# Tuning a minibinder against a winged helix-turn-helix protein

The target is a winged helix-turn-helix domain-containing protein from *Edaphovirga cremea*, possibly just one domain of it. Its site consists mostly of β-strands, with exposed hydrophobic side chains among polar ones.

Target sequence: MNNIEEFGFLIGDDVCVNVKQRTIVRISLDSSVKNYTFSAAMLTDTSMNLLVYLLKNANDNLVTKEELLQNIWDAHNLRSSNQRLWQVIKELKAKLAVIAVPDEFLNTSRGQGYIIPRQQIRTLYFG

The starting binder has 65 residues and meets this site with two helices and a strand.

Starting sequence: QKKKTPKELLRELYELLRIMKKTKDKEERRRAYREFLETEERLLDILRKENGGDYFIIFHVDPPQ

Folding the sequences together gives this model.
């Protein structure tokens, strides 16, 4: 089997997440003057894995801290801890903020987990 | 033949993004995404010459005079 499809995500109208490249890009058009705005951030492997898991599982659905520790670290034979999770979330949020993704994109629910409030998320395949 | 400018590459990325959002044809979306990734890499290569590693750029493309 040699046909593992590479993929990405289109979030709303203007954000593209490219998993293999570990990039998030935002492209928007200023409606008044036809100026394009481009911003991009590169993520670490762990930050991208976390983001991908959240995009797949947390869209209008709470994902617990325990679920993330199990699926991002334990399932990959990595040491997990609440401190490591918190640091990676903080780093991910900082990268999203740099490309002007609103803070509301990834919410914390009373310290128990993380949720992406309802978003139009579309999976992209490269092939 | 002239190399594409960052302005031209951005325009292409936006149009490809629009196709990926609107098309109902999976093969068209897949082809558009391939082109998007290739075009993005060209743009990022230009921009990386000033920045290394992890980078973030905010970019406005002015209209022609």
């Amino acid at each position: 089997m040699n046909n593992i499809e590479e993929f990405g995500f289109l979030i709303g109208d203007d954000v593209c997440v490219n998993v293999k490249q570990r990039t998030i890009v935002r492209i928007s058009l200023d409606s008044s003057v036809k100026n394009y705005t481009f911003s991009a951030a590169m993520l670490t492997d762990t930050s991208m894995n976390l983001l991908v898991y959240l995009l797949k599982n947390a869209n209008d659905n709470l994902v617990t801290k325990e679920e993330l520790l199990q699926n991002i670290w334990d399932a990959h034979n990595l040491r997990s801890s609440n401190q490591r999770l918190w640091q990676v979330i903080k780093e991910l949020k900082a990268k999203l903020a740099v490309i002007a993704v609103p803070d509301e994109f990834l919410n914390t629910s009373r310290g128990q987990g993380y949720i992406i409030p309802r978003q139009q998320i579309r999976t992209l395949y490269f092939g | 033949q002239k190399k594409k400018t960052p302005k031209e590459l951005l325009r292409e990325l936006y149009e490809l993004l629009r196709i990926m959002k609107k098309t109902k044809d999976k093969e068209e979306r897949r082809r558009a995404y391939r082109e998007f990734l290739e075009t993005e890499e060209r743009l990022l290569d230009i921009l990386r010459k000033e920045n290394g590693g992890d980078y973030f750029i905010i970019f406005h493309v002015d209209p022609p005079q």

Nothing here is measured: all structures and effects on binding are predictions. Each mutant is built on, and compared with, the template, meaning the best design so far.

## Y33F

What is the expected effect of Y33F? It is expected to diminish binding. In the binder's second helix, Tyr33 nestles against target Phe7, Gly8 and Leu124 to Phe126, and hydrogen-bonds to Asn18. Phenylalanine keeps the packing but lacks the hydroxyl, which may help anchor the ring. Binder Glu40 also loses its bond to Asn18. The template stays.

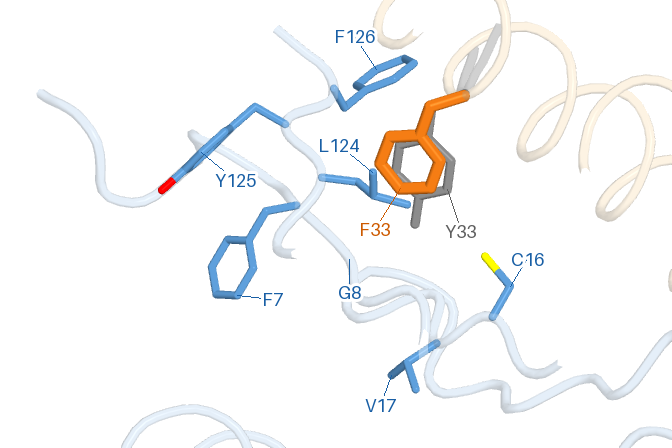
Y33F near target Phe7, Gly8 and Phe126, with the old side chain gray, the new one orange and target residues blue. In every panel, a dashed line is a polar contact in that particular model; the description keeps to bonds found in a majority of the models.

## P63A

Does P63A improve or spoil binding? It is predicted to improve it. Just beyond the binder's strand, Pro63 rests on target Asn35. Alanine adds contact with Lys34 and Tyr36, plus a backbone hydrogen bond to Lys34. Proline has no amide hydrogen to donate, so freeing the backbone plausibly extends the strand pairing. This mutant becomes the template.

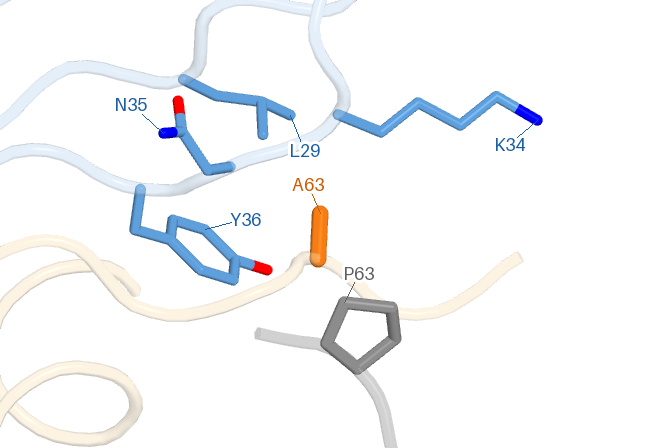
P63A near target Lys34, Asn35 and Tyr36, with the old binder laid onto the new pose.

## L10R, R30M, R34L and L37A

Is this mutant a weaker or stronger partner? Much weaker, the prediction suggests, with no reliable binding pose. In the template's first helix, Leu10 covers target Tyr36 and Phe38. In its second, Arg30 pairs with target Glu5, while Arg34 and Leu37 touch Phe126. Putting charge on an aromatic patch may be costly, but no substitution is isolated.

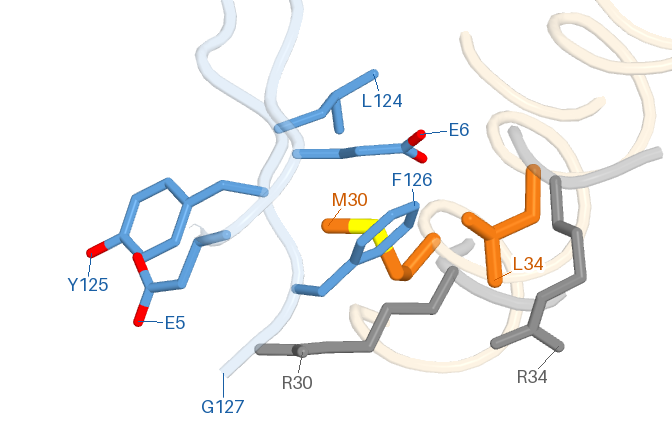
R30M and R34L near target Glu5, Tyr125 and Phe126.

## R30A, Y33W, Y55S and F59Y

Is this set expected to increase affinity? No; little change is expected, so the template stays. Binder Trp33 keeps the aromatic packing without the bond to target Asn18, and Ala30 gives up the Glu5 salt bridge. Binder Ser55 gains a backbone bond to target Met42, while Tyr59 still pairs with Phe38. Gains and losses may cancel.

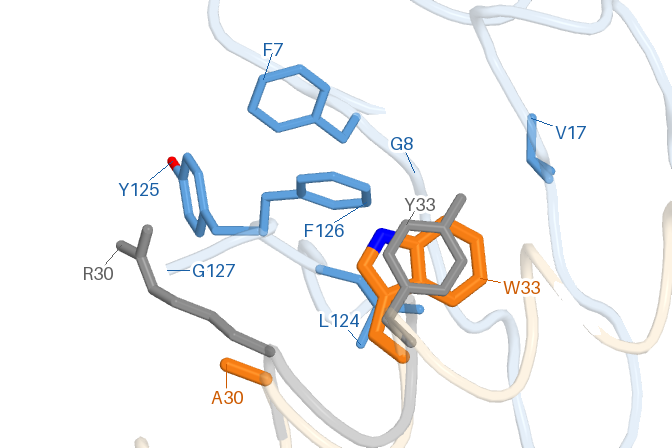
Y33W and R30A near target Phe7, Tyr125 and Phe126.

## K21M, K22E and V61A

Do these substitutions weaken or strengthen the grip? Neither; the modelled grip is essentially unchanged, and none is kept. In the binder's first helix, Met21 retains lysine's contacts with target Leu10 and Asp13 without the salt bridge, and Glu22 loses a marginal contact. On the binder's strand, Ala61 adds a backbone bond to target Asn35. The salt bridge looks dispensable.

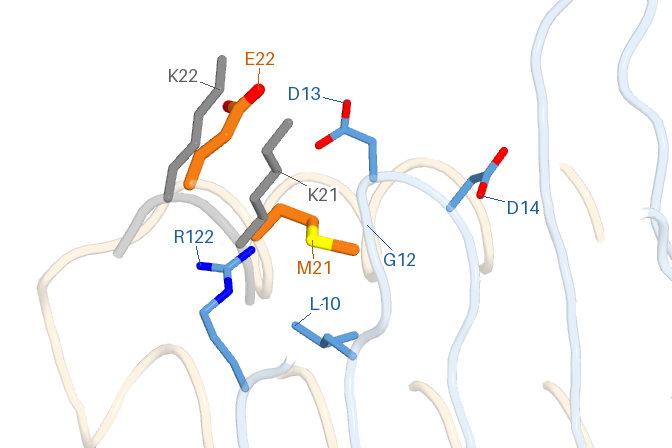
K21M and K22E near target Leu10, Asp13 and Arg122.

## F56S

What should F56S do to binding? It is expected to have little effect, leaving the template in place. On the binder's strand, Phe56 leans on target Val98 and Ile99, whereas serine only grazes Lys95. That hydrophobic contact apparently contributes little.

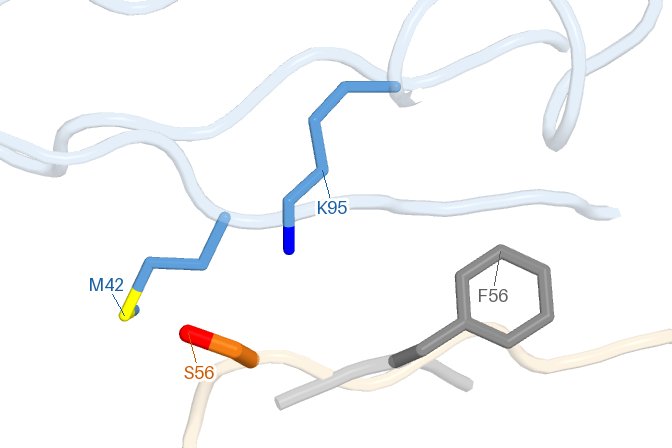
F56S near target Met42 and Lys95, with the old binder laid onto the new pose.

## R11Y, L47V and A63V

Do these substitutions help or spoil binding? They are predicted to spoil it badly. Binder Tyr11 scarcely reaches target Tyr36, where arginine rested, and the shorter Val47 loses Phe38. Backbone bonds from binder positions 63 and 57 to target Lys34 and Ala40 vanish. Thinner packing and frayed strand pairing may both contribute.

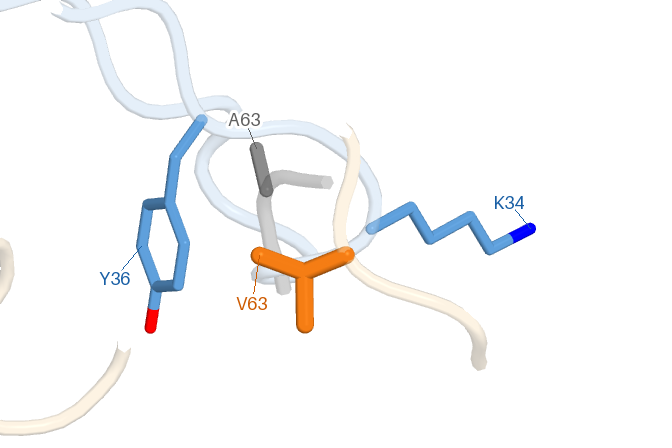
A63V near target Lys34 and Tyr36, with the old binder laid onto the new pose.

## L10E, Y14L, L44I and A63P

Does this mutant make a weaker or stronger partner? A far weaker one in the model, which finds no convincing pose. Template Leu10, Tyr14 and Leu44 together cover target Ile27, Leu29, Tyr36 and Phe38. Restoring the binder's Pro63 seems an insufficient explanation, since the starting design docks with it. Charge at binder position 10 is again a suspect.

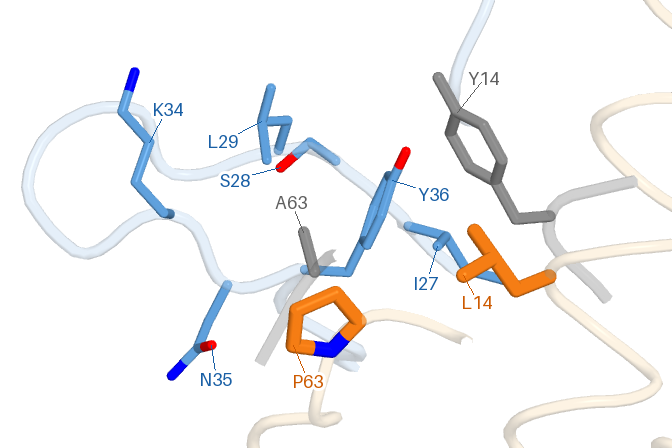
A63P and Y14L near target Ile27, Leu29, Lys34 and Tyr36.

## L13I, Y33T, R34F and F59H

Should this set raise affinity? No; a large decrease is expected. Binder Thr33 keeps only target Leu124 of tyrosine's many neighbours, Ile13 loses Phe38, and His59 no longer pairs with that residue's backbone. Binder Phe34 touches target Phe126 as arginine did. Both helices and the strand lose contacts, so the damage is probably shared.

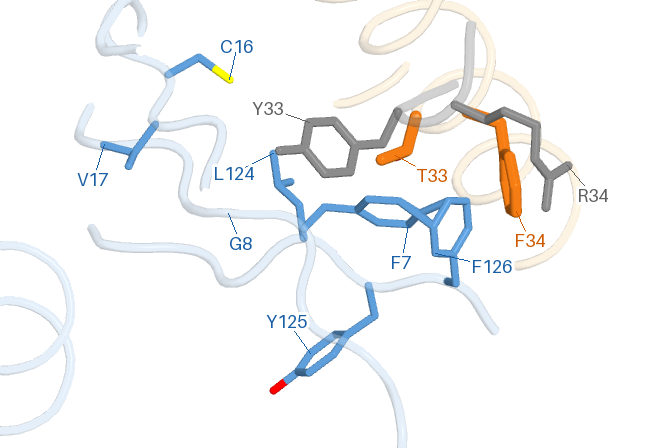
Y33T and R34F near target Phe7, Leu124 and Phe126.

## M20W, K21Q, R30S and Y33N

Do these substitutions loosen or tighten the grip? They loosen the predicted grip greatly. Binder Trp20 gains contact with target Leu10, but Gln21 and Ser30 forfeit salt bridges. Binder Asn33 bonds to the backbone of target Tyr125 while abandoning Phe7, Gly8 and Phe126. A small polar group seems a poor replacement for the ring.

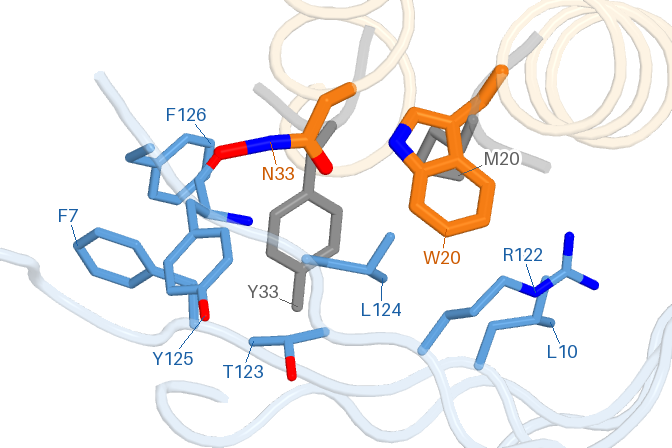
Y33N and M20W near target Phe7, Leu10, Arg122 and Leu124.

## L13F, Y33L and L37I

What effect is expected from this trio? Binding is expected to diminish sharply, and no dependable pose emerges. Template Leu13 sits on target Ile27 and Phe38, while Tyr33 and Leu37 share Phe126. All three replacements are hydrophobic, suggesting that shape, or tyrosine's hydroxyl, matters too.

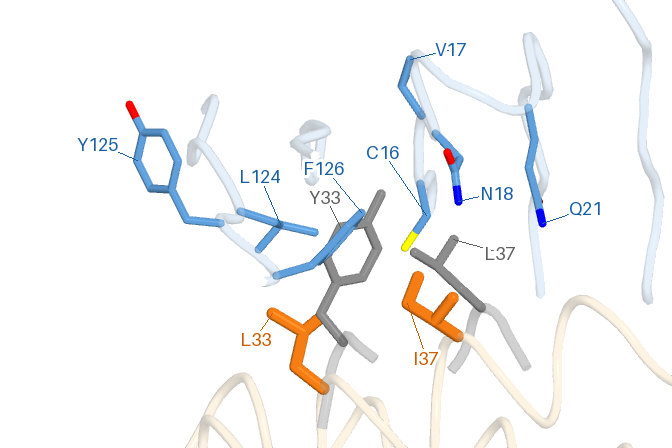
Y33L and L37I near target Cys16, Asn18 and Phe126.

## K21V, R30S, L37S and I58T

Do these substitutions improve or spoil binding? The prediction is an improvement, and all four enter the template. Binder Val21 still touches target Leu10 and Asp13, and Thr58 remains peripheral. Binder Ser30 trades the Glu5 salt bridge for bonds to the backbone of target Tyr125 and Gly127. Ser37 adds hydrogen bonds to target Asn18 and Gln21, while binder Tyr33 switches its bond to Phe7's backbone. Small hydroxyl groups may suit this polar rim, though none earns individual credit.

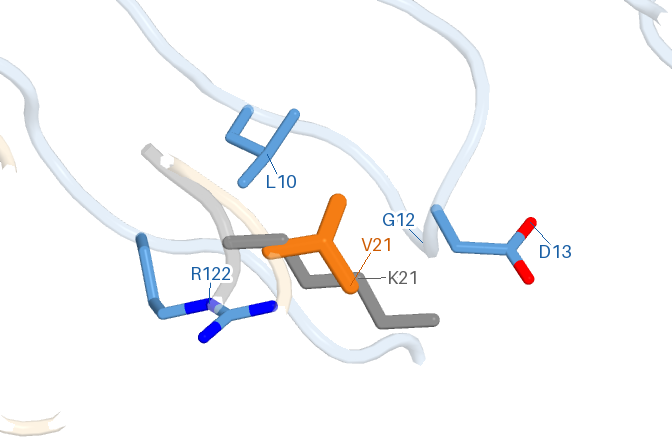
K21V near target Leu10, Asp13 and Arg122.

## S30Y, Y33G and P64E

Is this mutant a weaker or stronger partner? Weaker, it appears from the model. Binder Tyr30 lies against target Tyr125 but loses serine's hydrogen bonds, and Glu64 lets go of Tyr36. Glycine removes the binder's ring at 33 and favors helices poorly, making it a likely contributor.

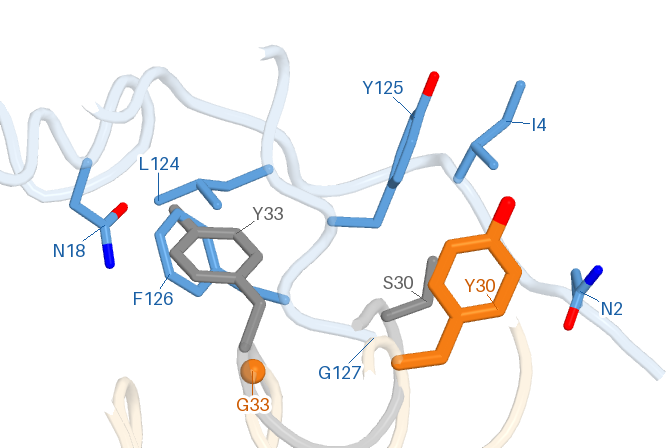
Y33G and S30Y near target Leu124, Tyr125 and Phe126.

## L43M, Y55D and V61A

Is this set expected to increase affinity? Yes, an increase is expected, and it joins the template. Binder Met43 keeps leucine's contact with target Phe38. Loop residue Asp55 gains a backbone bond to target Met42, Ala61 gains one to Asn35, and Thr58 now bonds to Phe38's backbone. A better-fastened strand may explain the gain, although the bonds at 55 and 61 also appear separately in earlier, neutral mutants.

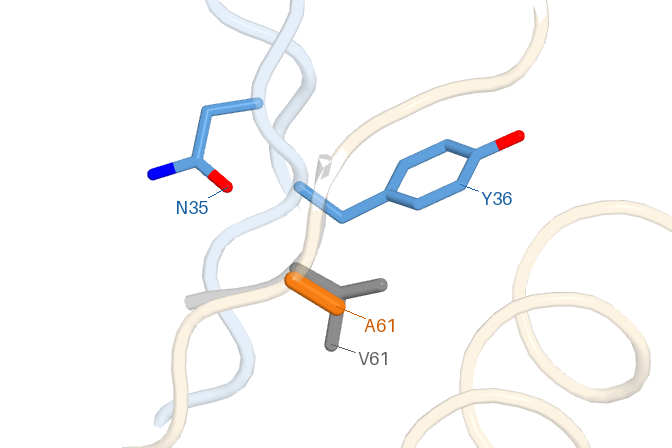
V61A near target Asn35 and Tyr36.

## F36M, E41L and F59Q

Do these substitutions weaken or strengthen the grip? They are predicted to weaken it. Binder Met36 keeps target Cys16 but loses Ile27, while Leu41 and Gln59 preserve their predecessors' contacts with Gln21 and Phe38. Binder Leu10 and Leu47 also slip off target Ile27 and Phe38, so poorer hydrophobic coverage may be responsible.

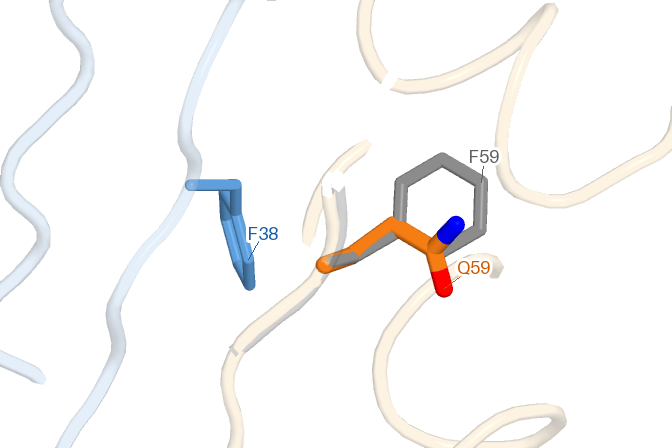
F59Q beside target Phe38.

## S37I, E40L and D55T

What is the expected effect of these three? Essentially none, so the template stays. Binder Ile37 and Leu40 give up hydrogen bonds to target Asn18, Gln21 and Thr23, packing instead against Asn18, Gln21, Val25 and Phe38. Binder Thr55 retains the backbone bond to target Met42. Packing can apparently offset the lost polar contacts.

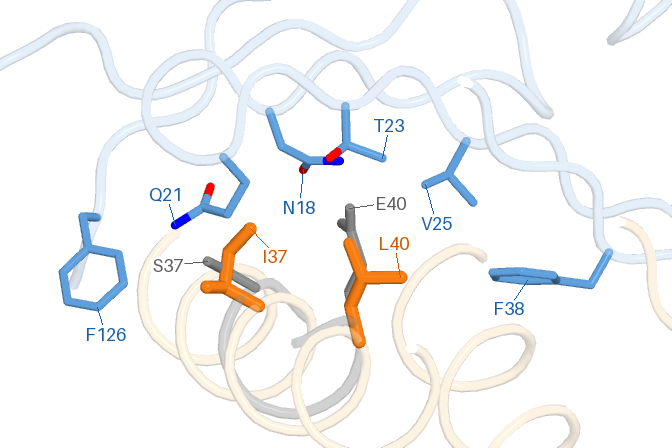
S37I and E40L near target Asn18, Gln21, Thr23 and Val25.

## Y33H, F59R and A61N

Do these substitutions improve or spoil binding? They are predicted to spoil it. Binder His33 holds only target Leu124 and Phe126, while Arg59 and Asn61 lose their backbone pairing with Phe38 and Tyr36. The smaller ring and the unfastened strand may each play a part.

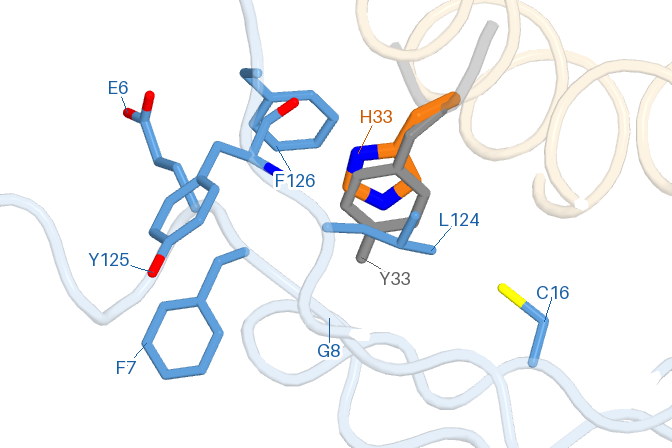
Y33H near target Phe7, Cys16, Leu124 and Phe126.

## What this target wants from a binder

The best design carries K21V, R30S, L37S, L43M, Y55D, I58T, V61A and P63A. It is predicted to bind far better than the start, with a confidently modelled interface.

Final sequence: QKKKTPKELLRELYELLRIMVKTKDKEERSRAYREFSETEERMLDILRKENGGDDFITFHADAPQ

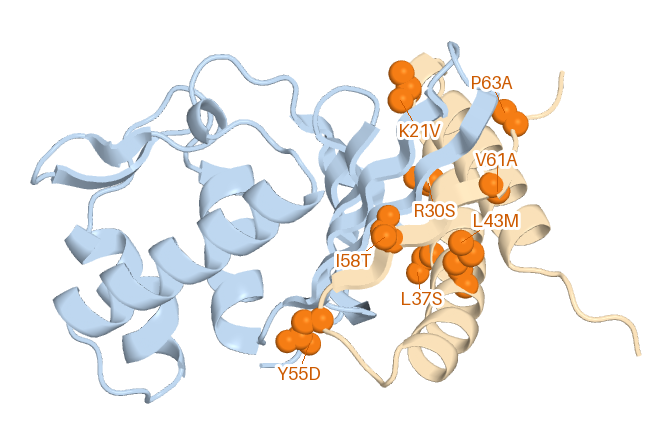
The final complex, with the target pale blue, the binder pale orange and side chains that differ from the start as orange spheres.

The predictions favor a large aromatic at binder position 33, preferably tyrosine, against target Phe7, Gly8 and Leu124 to Phe126. They favor hydrophobic side chains at binder positions 10, 13, 14, 36, 43, 44 and 47, covering target Ile27, Tyr36 and Phe38. They also favor backbone pairing from binder positions 55 to 63 along target Met42 to Lys34, with an aromatic at 59 and alanine at 61 and 63. Serine suits binder positions 30 and 37, though 37 can accept isoleucine, and position 56 is forgiving. The salt bridges at 21 and 30 appear optional.

The predictions argue against phenylalanine at binder position 33 and proline at 63. Less certainly, because these substitutions come only in groups, they discourage charge at 10, small residues at 33 and anything that unpairs the strand.